Q: The target is a DJ-1/PfpI domain-containing protein from Desulfobacterales.

Target sequence: MTINTGIFIYNEVEVLDFAGPFEVFTTASRVKSRQTKNTQPFFNVFTIGEKKEVIRARGGLSIIPEYGVNGHPAIDLLIIPGGVVTAAGISAGIDMSLYLVSRLADSKLALDTARQMEYNWKQNP

Starting minibinder: MELIEEVERKGISLRFFKMGDVYFLIIKFKNVLVLMSFSAELYEVVKAVMIEALDEAADDDDDDDDDDDDDDENEKFTNRQINIFLRIVN

Predicted structure:
Amino acid sequence: MTINTGIFIYNEVEVLDFAGPFEVFTTASRVKSRQTKNTQPFFNVFTIGEKKEVIRARGGLSIIPEYGVNGHPAIDLLIIPGGVVTAAGISAGIDMSLYLVSRLADSKLALDTARQMEYNWKQNP
Amino acid sequence: MELIEEVERKGISLRFFKMGDVYFLIIKFKNVLVLMSFSAELYEVVKAVMIEALDEAADDDDDDDDDDDDDDENEKFTNRQINIFLRIVN
Repeated sequence: MTINTGIFIYNEVEVLDFAGPFEVFTTASRVKSRQTKNTQPFFNVFTIGEKKEVIRARGGLSIIPEYGVNGHPAIDLLIIPGGVVTAAGISAGIDMSLYLVSRLADSKLALDTARQMEYNWKQNP
Repeated sequence: MELIEEVERKGISLRFFKMGDVYFLIIKFKNVLVLMSFSAELYEVVKAVMIEALDEAADDDDDDDDDDDDDDENEKFTNRQINIFLRIVN
């Protein structure tokens, strides 16, 4: 079973607000594939913009979404970053993504994914 | 992370989570799960706009946009996120 995971990106989005979830779900897929010897990714991760045109993330990073709002694959999980930068918003996106891995797969995969990323997931005391 | 509120309308589930100063909204709509993030100061606005949008989904609107709002920046941002969600999942 493959979970199609779209991440929406737009002008002035914070880099880690989309890249954090991207890294979590792609890493979870690689860890899962290695553990099950299944080459089909558990999370099929792609980026979506309003149009398939370059966007500029905050700080000036240029990114080309893989799809526009039309023409993207069917979506099972959609991530819409909120552009929140105050306090600890960046790490919270990674923590929430790991939570979703635990709910959509299992807690072991979420922990193994956090370990692979060398990320101190708050659930892991 | 704490589940702080859950709202269900017409088969659509809204679950709000708090993690520090960041709030997350998980929307289950048909077979799609949507994750949105926003600041804590936006919580009441996001909740109100989302509930209103769910209640209006059954009707066509005739008093839709107020494009001359005087700087309600939070509500405009929230509506944009909802419109993006609807365009992608429909």

All structures and binding outcomes here are computed, not measured.

What is the predicted binding consequence of Val49→Arg in the binder?

A: Improvement. Neither side chain at this position in helix 1 holds a contact with the target. Elsewhere, binder Gln81 gains packing against target Ile80, while binder Ile88 leaves target Ile48 and Val69. These shifts don't clearly explain the gain, so the effect may be indirect. The Arg49 design becomes the current lead.

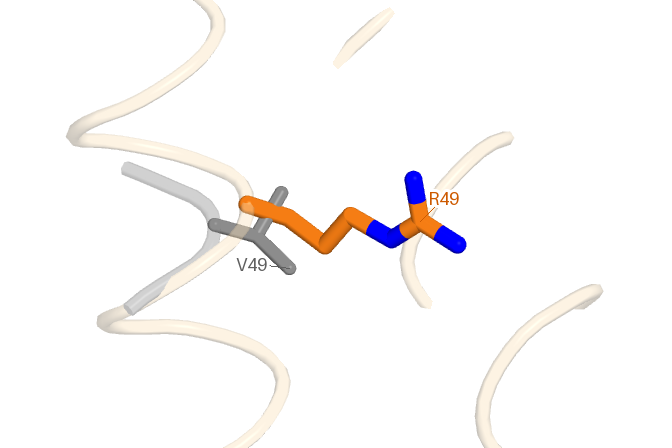
Val49→Arg, with the old side chain gray and the new one orange; target residues, blue in close-ups, are too distant to appear. The close-ups each come from a single predicted structure, whose polar contacts are dashed; the text goes by what most predictions agree on, which may be fewer bonds.

Q: Does pairing Leu35→Met with Met36→Ala sacrifice binding strength?

A: Yes, a great deal of predicted strength is lost, and both swaps are dropped. They sit in binder strand 4, which pairs with a target strand. Met35 keeps leucine's backbone hydrogen bonds to target Leu78 and Ile80 and its packing against Ile79, Met96 and Leu100. Ala36, however, hardly reaches target Ile80, where methionine rests. That lost cover is a plausible cause, though the round doesn't separate the swaps.

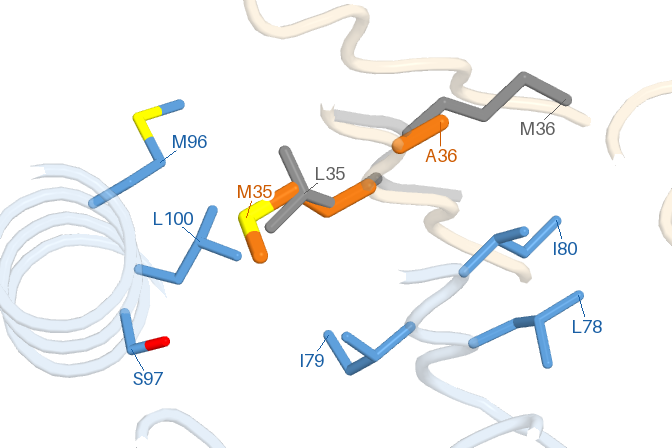
Leu35→Met and Met36→Ala, with target Leu78, Ile79, Ile80, Met96 and Leu100.

Q: Tell me if Arg80→Lys with Ile84→Leu compromises binding.

A: Yes, modelled binding is compromised, so neither stays. In binder helix 2, Lys80 gives up arginine's contact with target Tyr10. Leu84 keeps target Phe8 and adds Ile80, but binder Ile88 slips off Phe8. Poorer packing around these two aromatic rings may outweigh the addition.

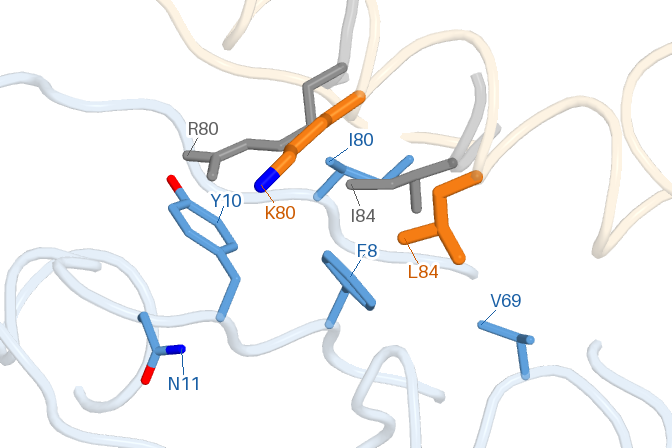
Arg80→Lys and Ile84→Leu, with target Phe8, Tyr10 and Ile80.

Q: How would you describe the impact of Phe17→Tyr on binding?

A: Negligible, by prediction. Either ring on binder strand 2 lies against target Met96, and the added hydroxyl finds no steady hydrogen bond with the target. Binder Ile88 regains target Val69 without evident benefit. The current lead keeps Phe17.

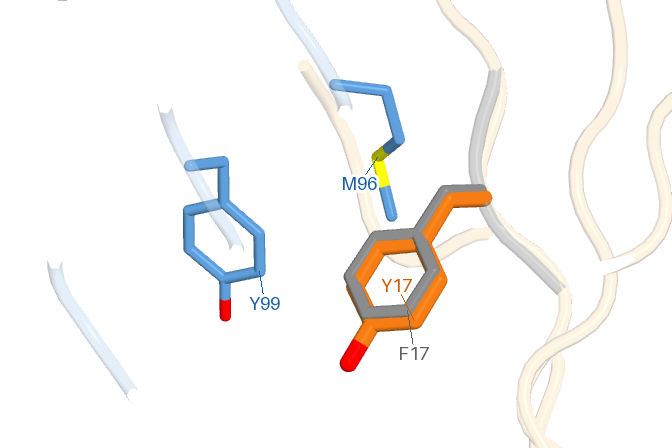
Phe17→Tyr, with target Met96 and Tyr99.

Q: Quick question: does Leu35→Phe make the binder bind better?

A: No, it is predicted to bind worse, so Leu35 stays. Phenylalanine makes the same strand 4 backbone bonds and meets the same target side chains, Ile79, Met96 and Leu100. The contacts don't account for the decline; perhaps the larger, stiffer ring fits that space less comfortably.

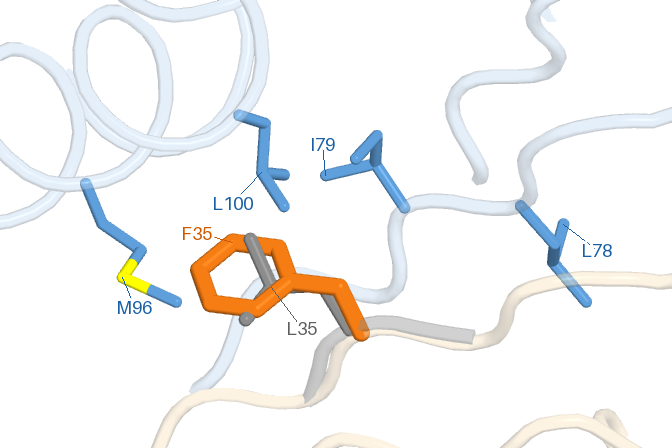
Leu35→Phe, with target Leu78, Ile79, Met96 and Leu100.

Q: Give me a verdict on the computed effect of Val32→Ala plus Phe38→Trp.

A: Decline. It is a large one, and the pair is discarded. On strand 4, Ala32 meets target Asp76 in place of valine's hydrophobic partner, Ile75. Trp38 loses even phenylalanine's glancing contact with target Gly82 and Val84, and binder Leu33 comes off target Leu77. Disturbing both ends of the paired stretch may leave it poorly seated.

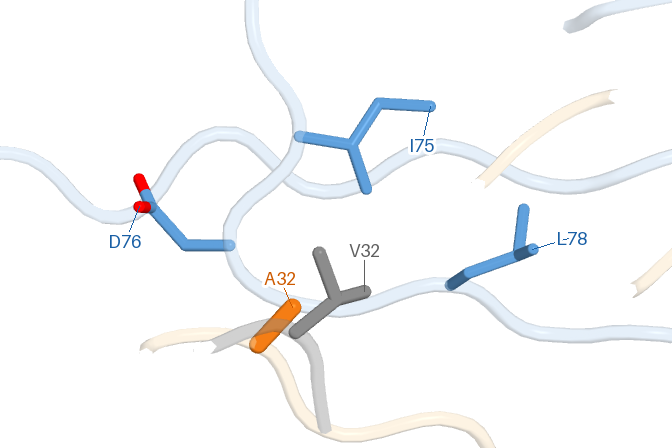
Val32→Ala, with target Ile75, Asp76 and Leu78.

Q: Does Ile84→Lys cost binding strength?

A: Yes, expected strength falls, and Ile84 remains. Both side chains reach from helix 2 to target Phe8, so the difference probably lies in their chemistry. Lysine brings a charge to a nonpolar contact and forms no compensating salt bridge with nearby target Glu50.

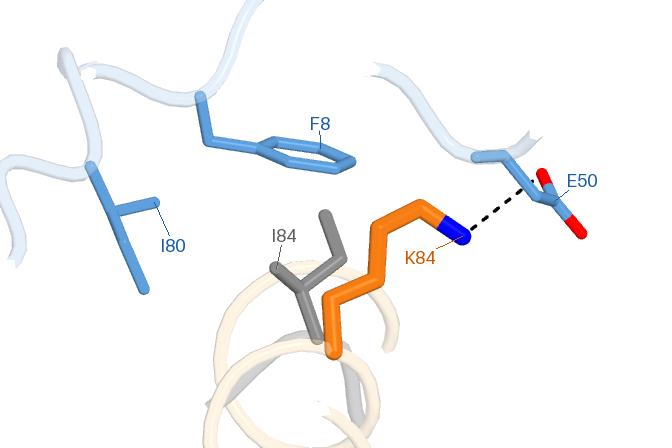
Ile84→Lys, with target Phe8, Glu50 and Ile80.

Q: Tell me whether Met19→Gln with Ile26→Leu compromises binding.

A: It doesn't; it strengthens predicted binding. On strand 2, Gln19 keeps methionine's contacts with target Ala92 and Asp95, adds Pro125, and hydrogen-bonds to Asp95. An amide can donate such a bond to a carboxylate, which methionine cannot. On strand 3, Leu26 meets target Leu100 where isoleucine meets Met96.

Elsewhere, binder Ile88 trades target Phe8 for Val69, and binder Met1 leaves target Tyr99. Neither swap can take sole credit, and both join Arg49 in the current lead.

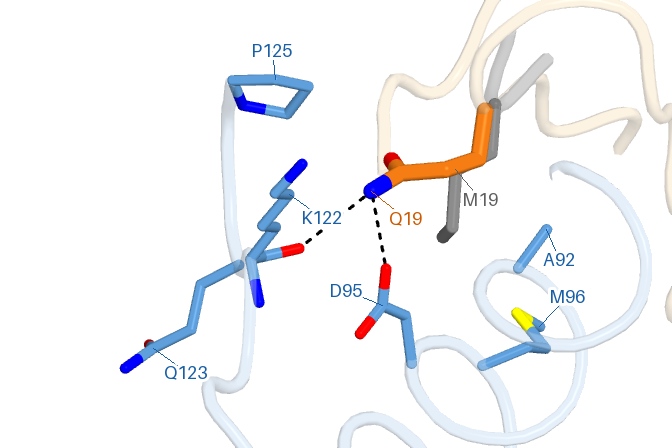
Met19→Gln, with target Ala92, Asp95 and Pro125.

Q: What impact does Met1→Tyr have on binding?

A: Negative, the predictions suggest. In the binder's opening loop, tyrosine retains methionine's contacts with target Asp95 and Met96, adds Tyr99 and Gln123, and makes a backbone hydrogen bond to Asn124. Binder Leu35 also gains target Ile79, while binder Val22 loses target Ala92. The contacts don't readily explain this result, and more of them need not mean a better design. Met1 stays.

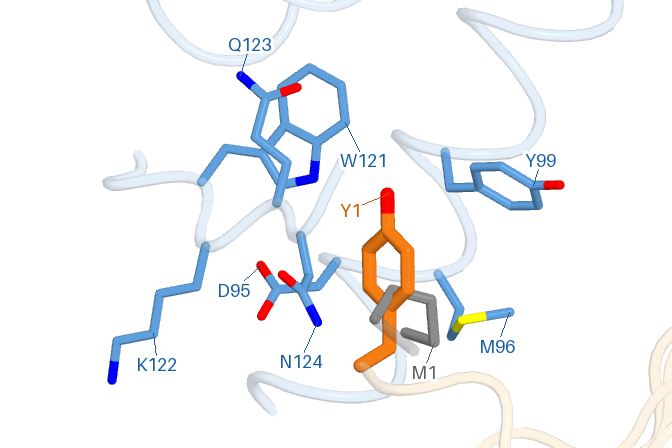
Met1→Tyr, with target Asp95, Met96, Tyr99, Gln123 and Asn124.

Q: Do Glu56→Met and Ala57→Val together make it bind better?

A: No, computed binding stays about the same. These helix 1 positions have no lasting contact with the target before or after, so the extra hydrophobic surface presumably has nothing to engage. Binder Val22 loses target Gly89, and neither swap is carried forward.

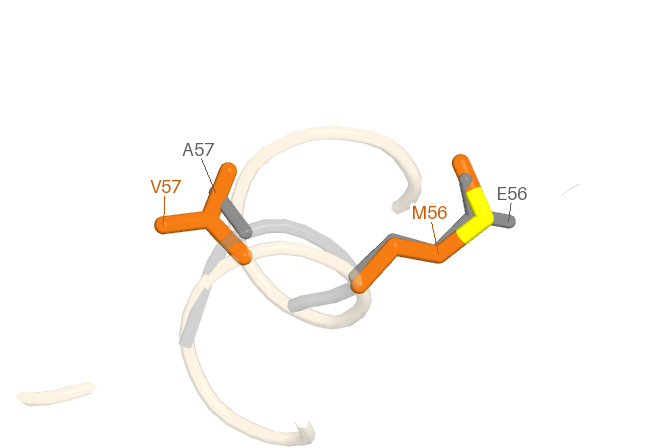
Glu56→Met and Ala57→Val, with no target residue near enough to draw.

Q: What is predicted for binding with Gln81→Ser and Arg87→Phe?

A: Decline. In helix 2, Gln81 lies against target Ile80 and hydrogen-bonds to the backbone of Pro81, whereas the shorter serine only grazes Ile80. Phe87 exchanges arginine's salt bridge to target Glu50 for packing against Val69. Binder Ile84 and Ile88 gain some packing, while binder Val32 loses target Ile75. The new nonpolar contacts apparently can't replace the polar links, and the current lead stands.

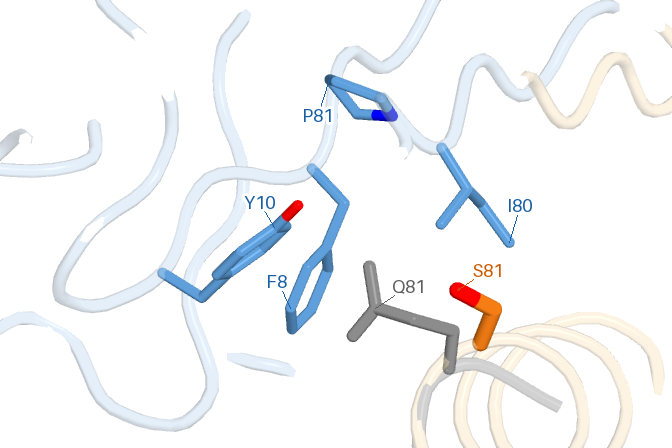
Gln81→Ser, with target Phe8, Tyr10, Ile80 and Pro81.

Q: Does Val89→Phe sacrifice binding strength?

A: Yes, modelled strength drops, so Val89 is retained. Valine in helix 2 just brushes target Leu78, while phenylalanine settles against both Leu78 and Ile75. Packing also grows around target Ile79 and Ile80, but binder Leu33, Phe77 and Ile88 lose target Leu77, Tyr10 and Val69, respectively. The ring may make room for itself by displacing the helix.

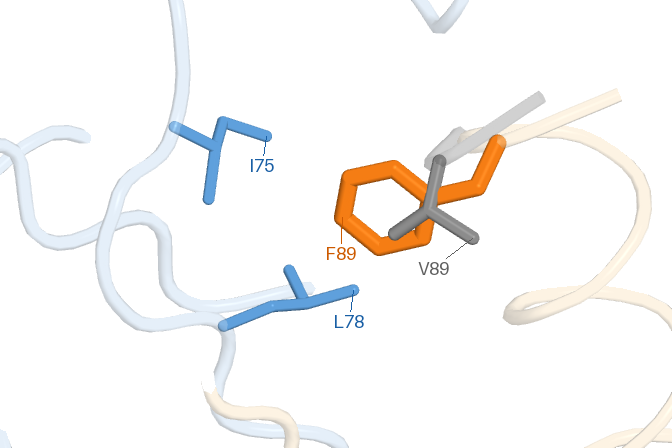
Val89→Phe, with target Ile75 and Leu78.

Q: Tell me if Val32→Leu plus Arg80→Tyr compromises binding.

A: Yes, binding is expected to suffer, and both are set aside. Leu32 on strand 4 keeps target Ile75 and adds Asp76. In helix 2, Arg80 now only skims target Tyr10, whereas tyrosine lies against Phe8 and Tyr10 and hydrogen-bonds to Glu50. Binder Gln19 loses target Ala92 and binder Ile88 loses target Val69, but with other contacts gained, no clear cause emerges.

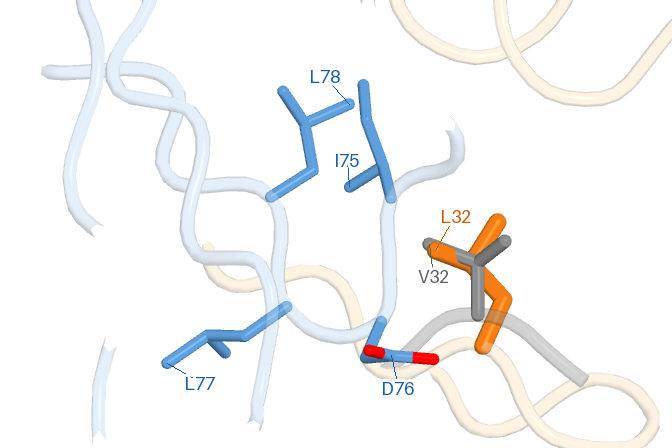
Val32→Leu, with target Ile75, Asp76, Leu77 and Leu78.

Q: How would you describe the impact of Phe24→Ile with Ile88→Val?

A: Strongly negative, by prediction, so neither is kept. Phe24 on strand 3 spans target Ala92, Gly93 and Met96, and isoleucine misses Gly93. A helical glycine leaves a shallow hollow that a flat ring can cover well. In helix 2, the shorter Val88 keeps target Leu78 but loses Val69. Binder Val32 also leaves target Ile75. Despite some new packing elsewhere, either reduction in size could be responsible.

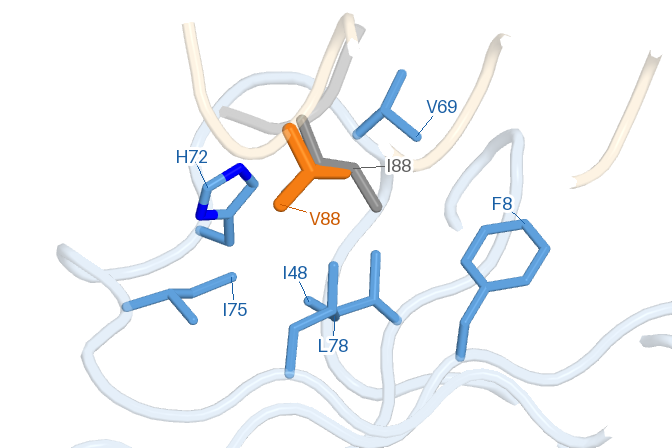
Ile88→Val, with target Phe8, Ile48, Val69 and Leu78.

Q: Quick question: does Leu35→Val improve binding?

A: No, predicted binding is about level. Valine preserves the backbone bonds to target Leu78 and Ile80 and still meets Met96, though not Leu100. Among other shifts, binder Gln19 loses its hydrogen bond to target Asp95, and binder Asp21 gains target Thr86. Valine's preference for strands may offset its shorter reach. The current lead keeps leucine.

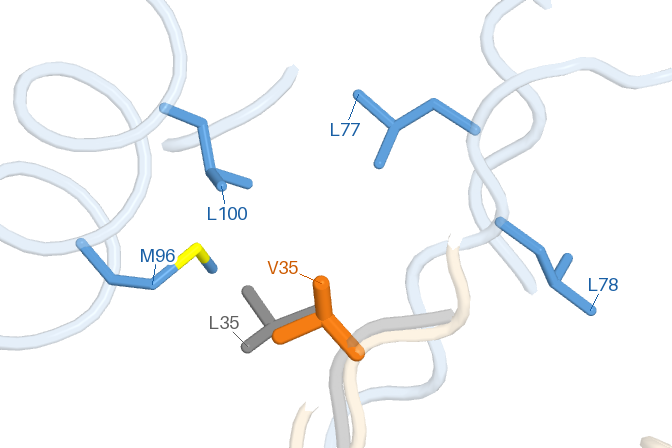
Leu35→Val, with target Leu77, Leu78, Met96 and Leu100.

Q: Describe the modelled binding consequence of Arg15→Glu.

A: None. Arg15 on binder strand 2 sits near the similarly charged target Arg103, and glutamate turns that pairing into a salt bridge. Water may screen these charges enough that the reversal matters little. Arg15 stays.

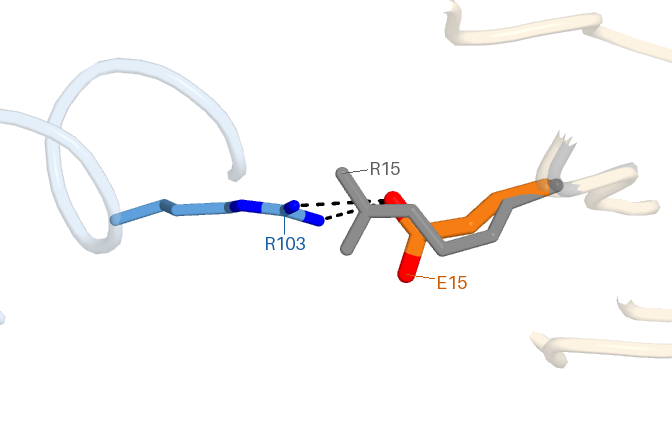
Arg15→Glu, with target Arg103.

Q: Does combining Val32→Ser with Arg87→Phe sacrifice binding strength?

A: Yes, computed strength falls sharply, and the pair is rejected. Ser32 on strand 4 replaces valine's packing against target Ile75 with a hydrogen bond to its backbone. Phe87 in helix 2 again trades the salt bridge with target Glu50 for contact with Val69. Losing both a hydrophobic contact and a charge pair could explain the drop, though neither swap is tested alone.

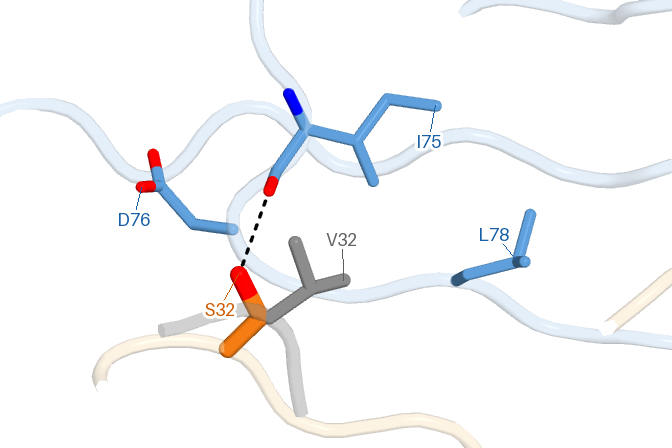
Val32→Ser, with target Ile75, Asp76 and Leu78.

Q: Which design comes out best overall?

A: The one carrying Met19→Gln, Ile26→Leu and Val49→Arg. It is predicted to bind far better than the starting design, and its interface is modelled with confidence.

Final sequence: MELIEEVERKGISLRFFKQGDVYFLLIKFKNVLVLMSFSAELYEVVKARMIEALDEAADDDDDDDDDDDDDDENEKFTNRQINIFLRIVN

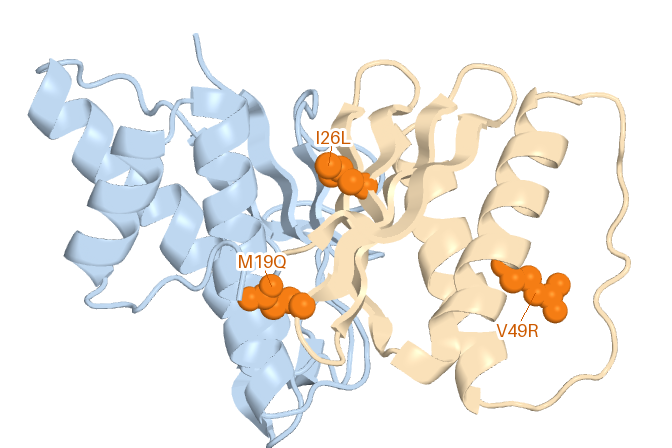
The whole final complex, with the target pale blue, the binder pale orange and the side chains that differ from the start as orange spheres.

Q: What does this target want from a binder?

A: The predictions favor a strand whose backbone, at binder Leu33, Leu35 and Ser37, pairs along target Asp76 to Gly82. Binder position 35 suits leucine or valine, with hydrophobic Val32 and Met36 alongside. Over the target helix bearing Met96, they favor aromatic binder residues at 17 and 24, plus Leu26 together with a hydrogen-bonding Gln19 beside target Asp95.

In binder helix 2, they favor aliphatic Ile84 and Ile88 against target Phe8, Val69 and Leu78, with binder Gln81 reaching the target backbone and binder Arg87 pairing with target Glu50. Away from the interface, binder position 49 does better with arginine than valine.

They disfavor phenylalanine at binder position 35 or 89, tyrosine at 1 and lysine at 84. On the less certain evidence of paired swaps, they also argue against replacing binder Arg80, Gln81 or Arg87, and especially against shrinking the hydrophobic side chains at 24, 32, 36 and 88, since every steep predicted decline includes such a change.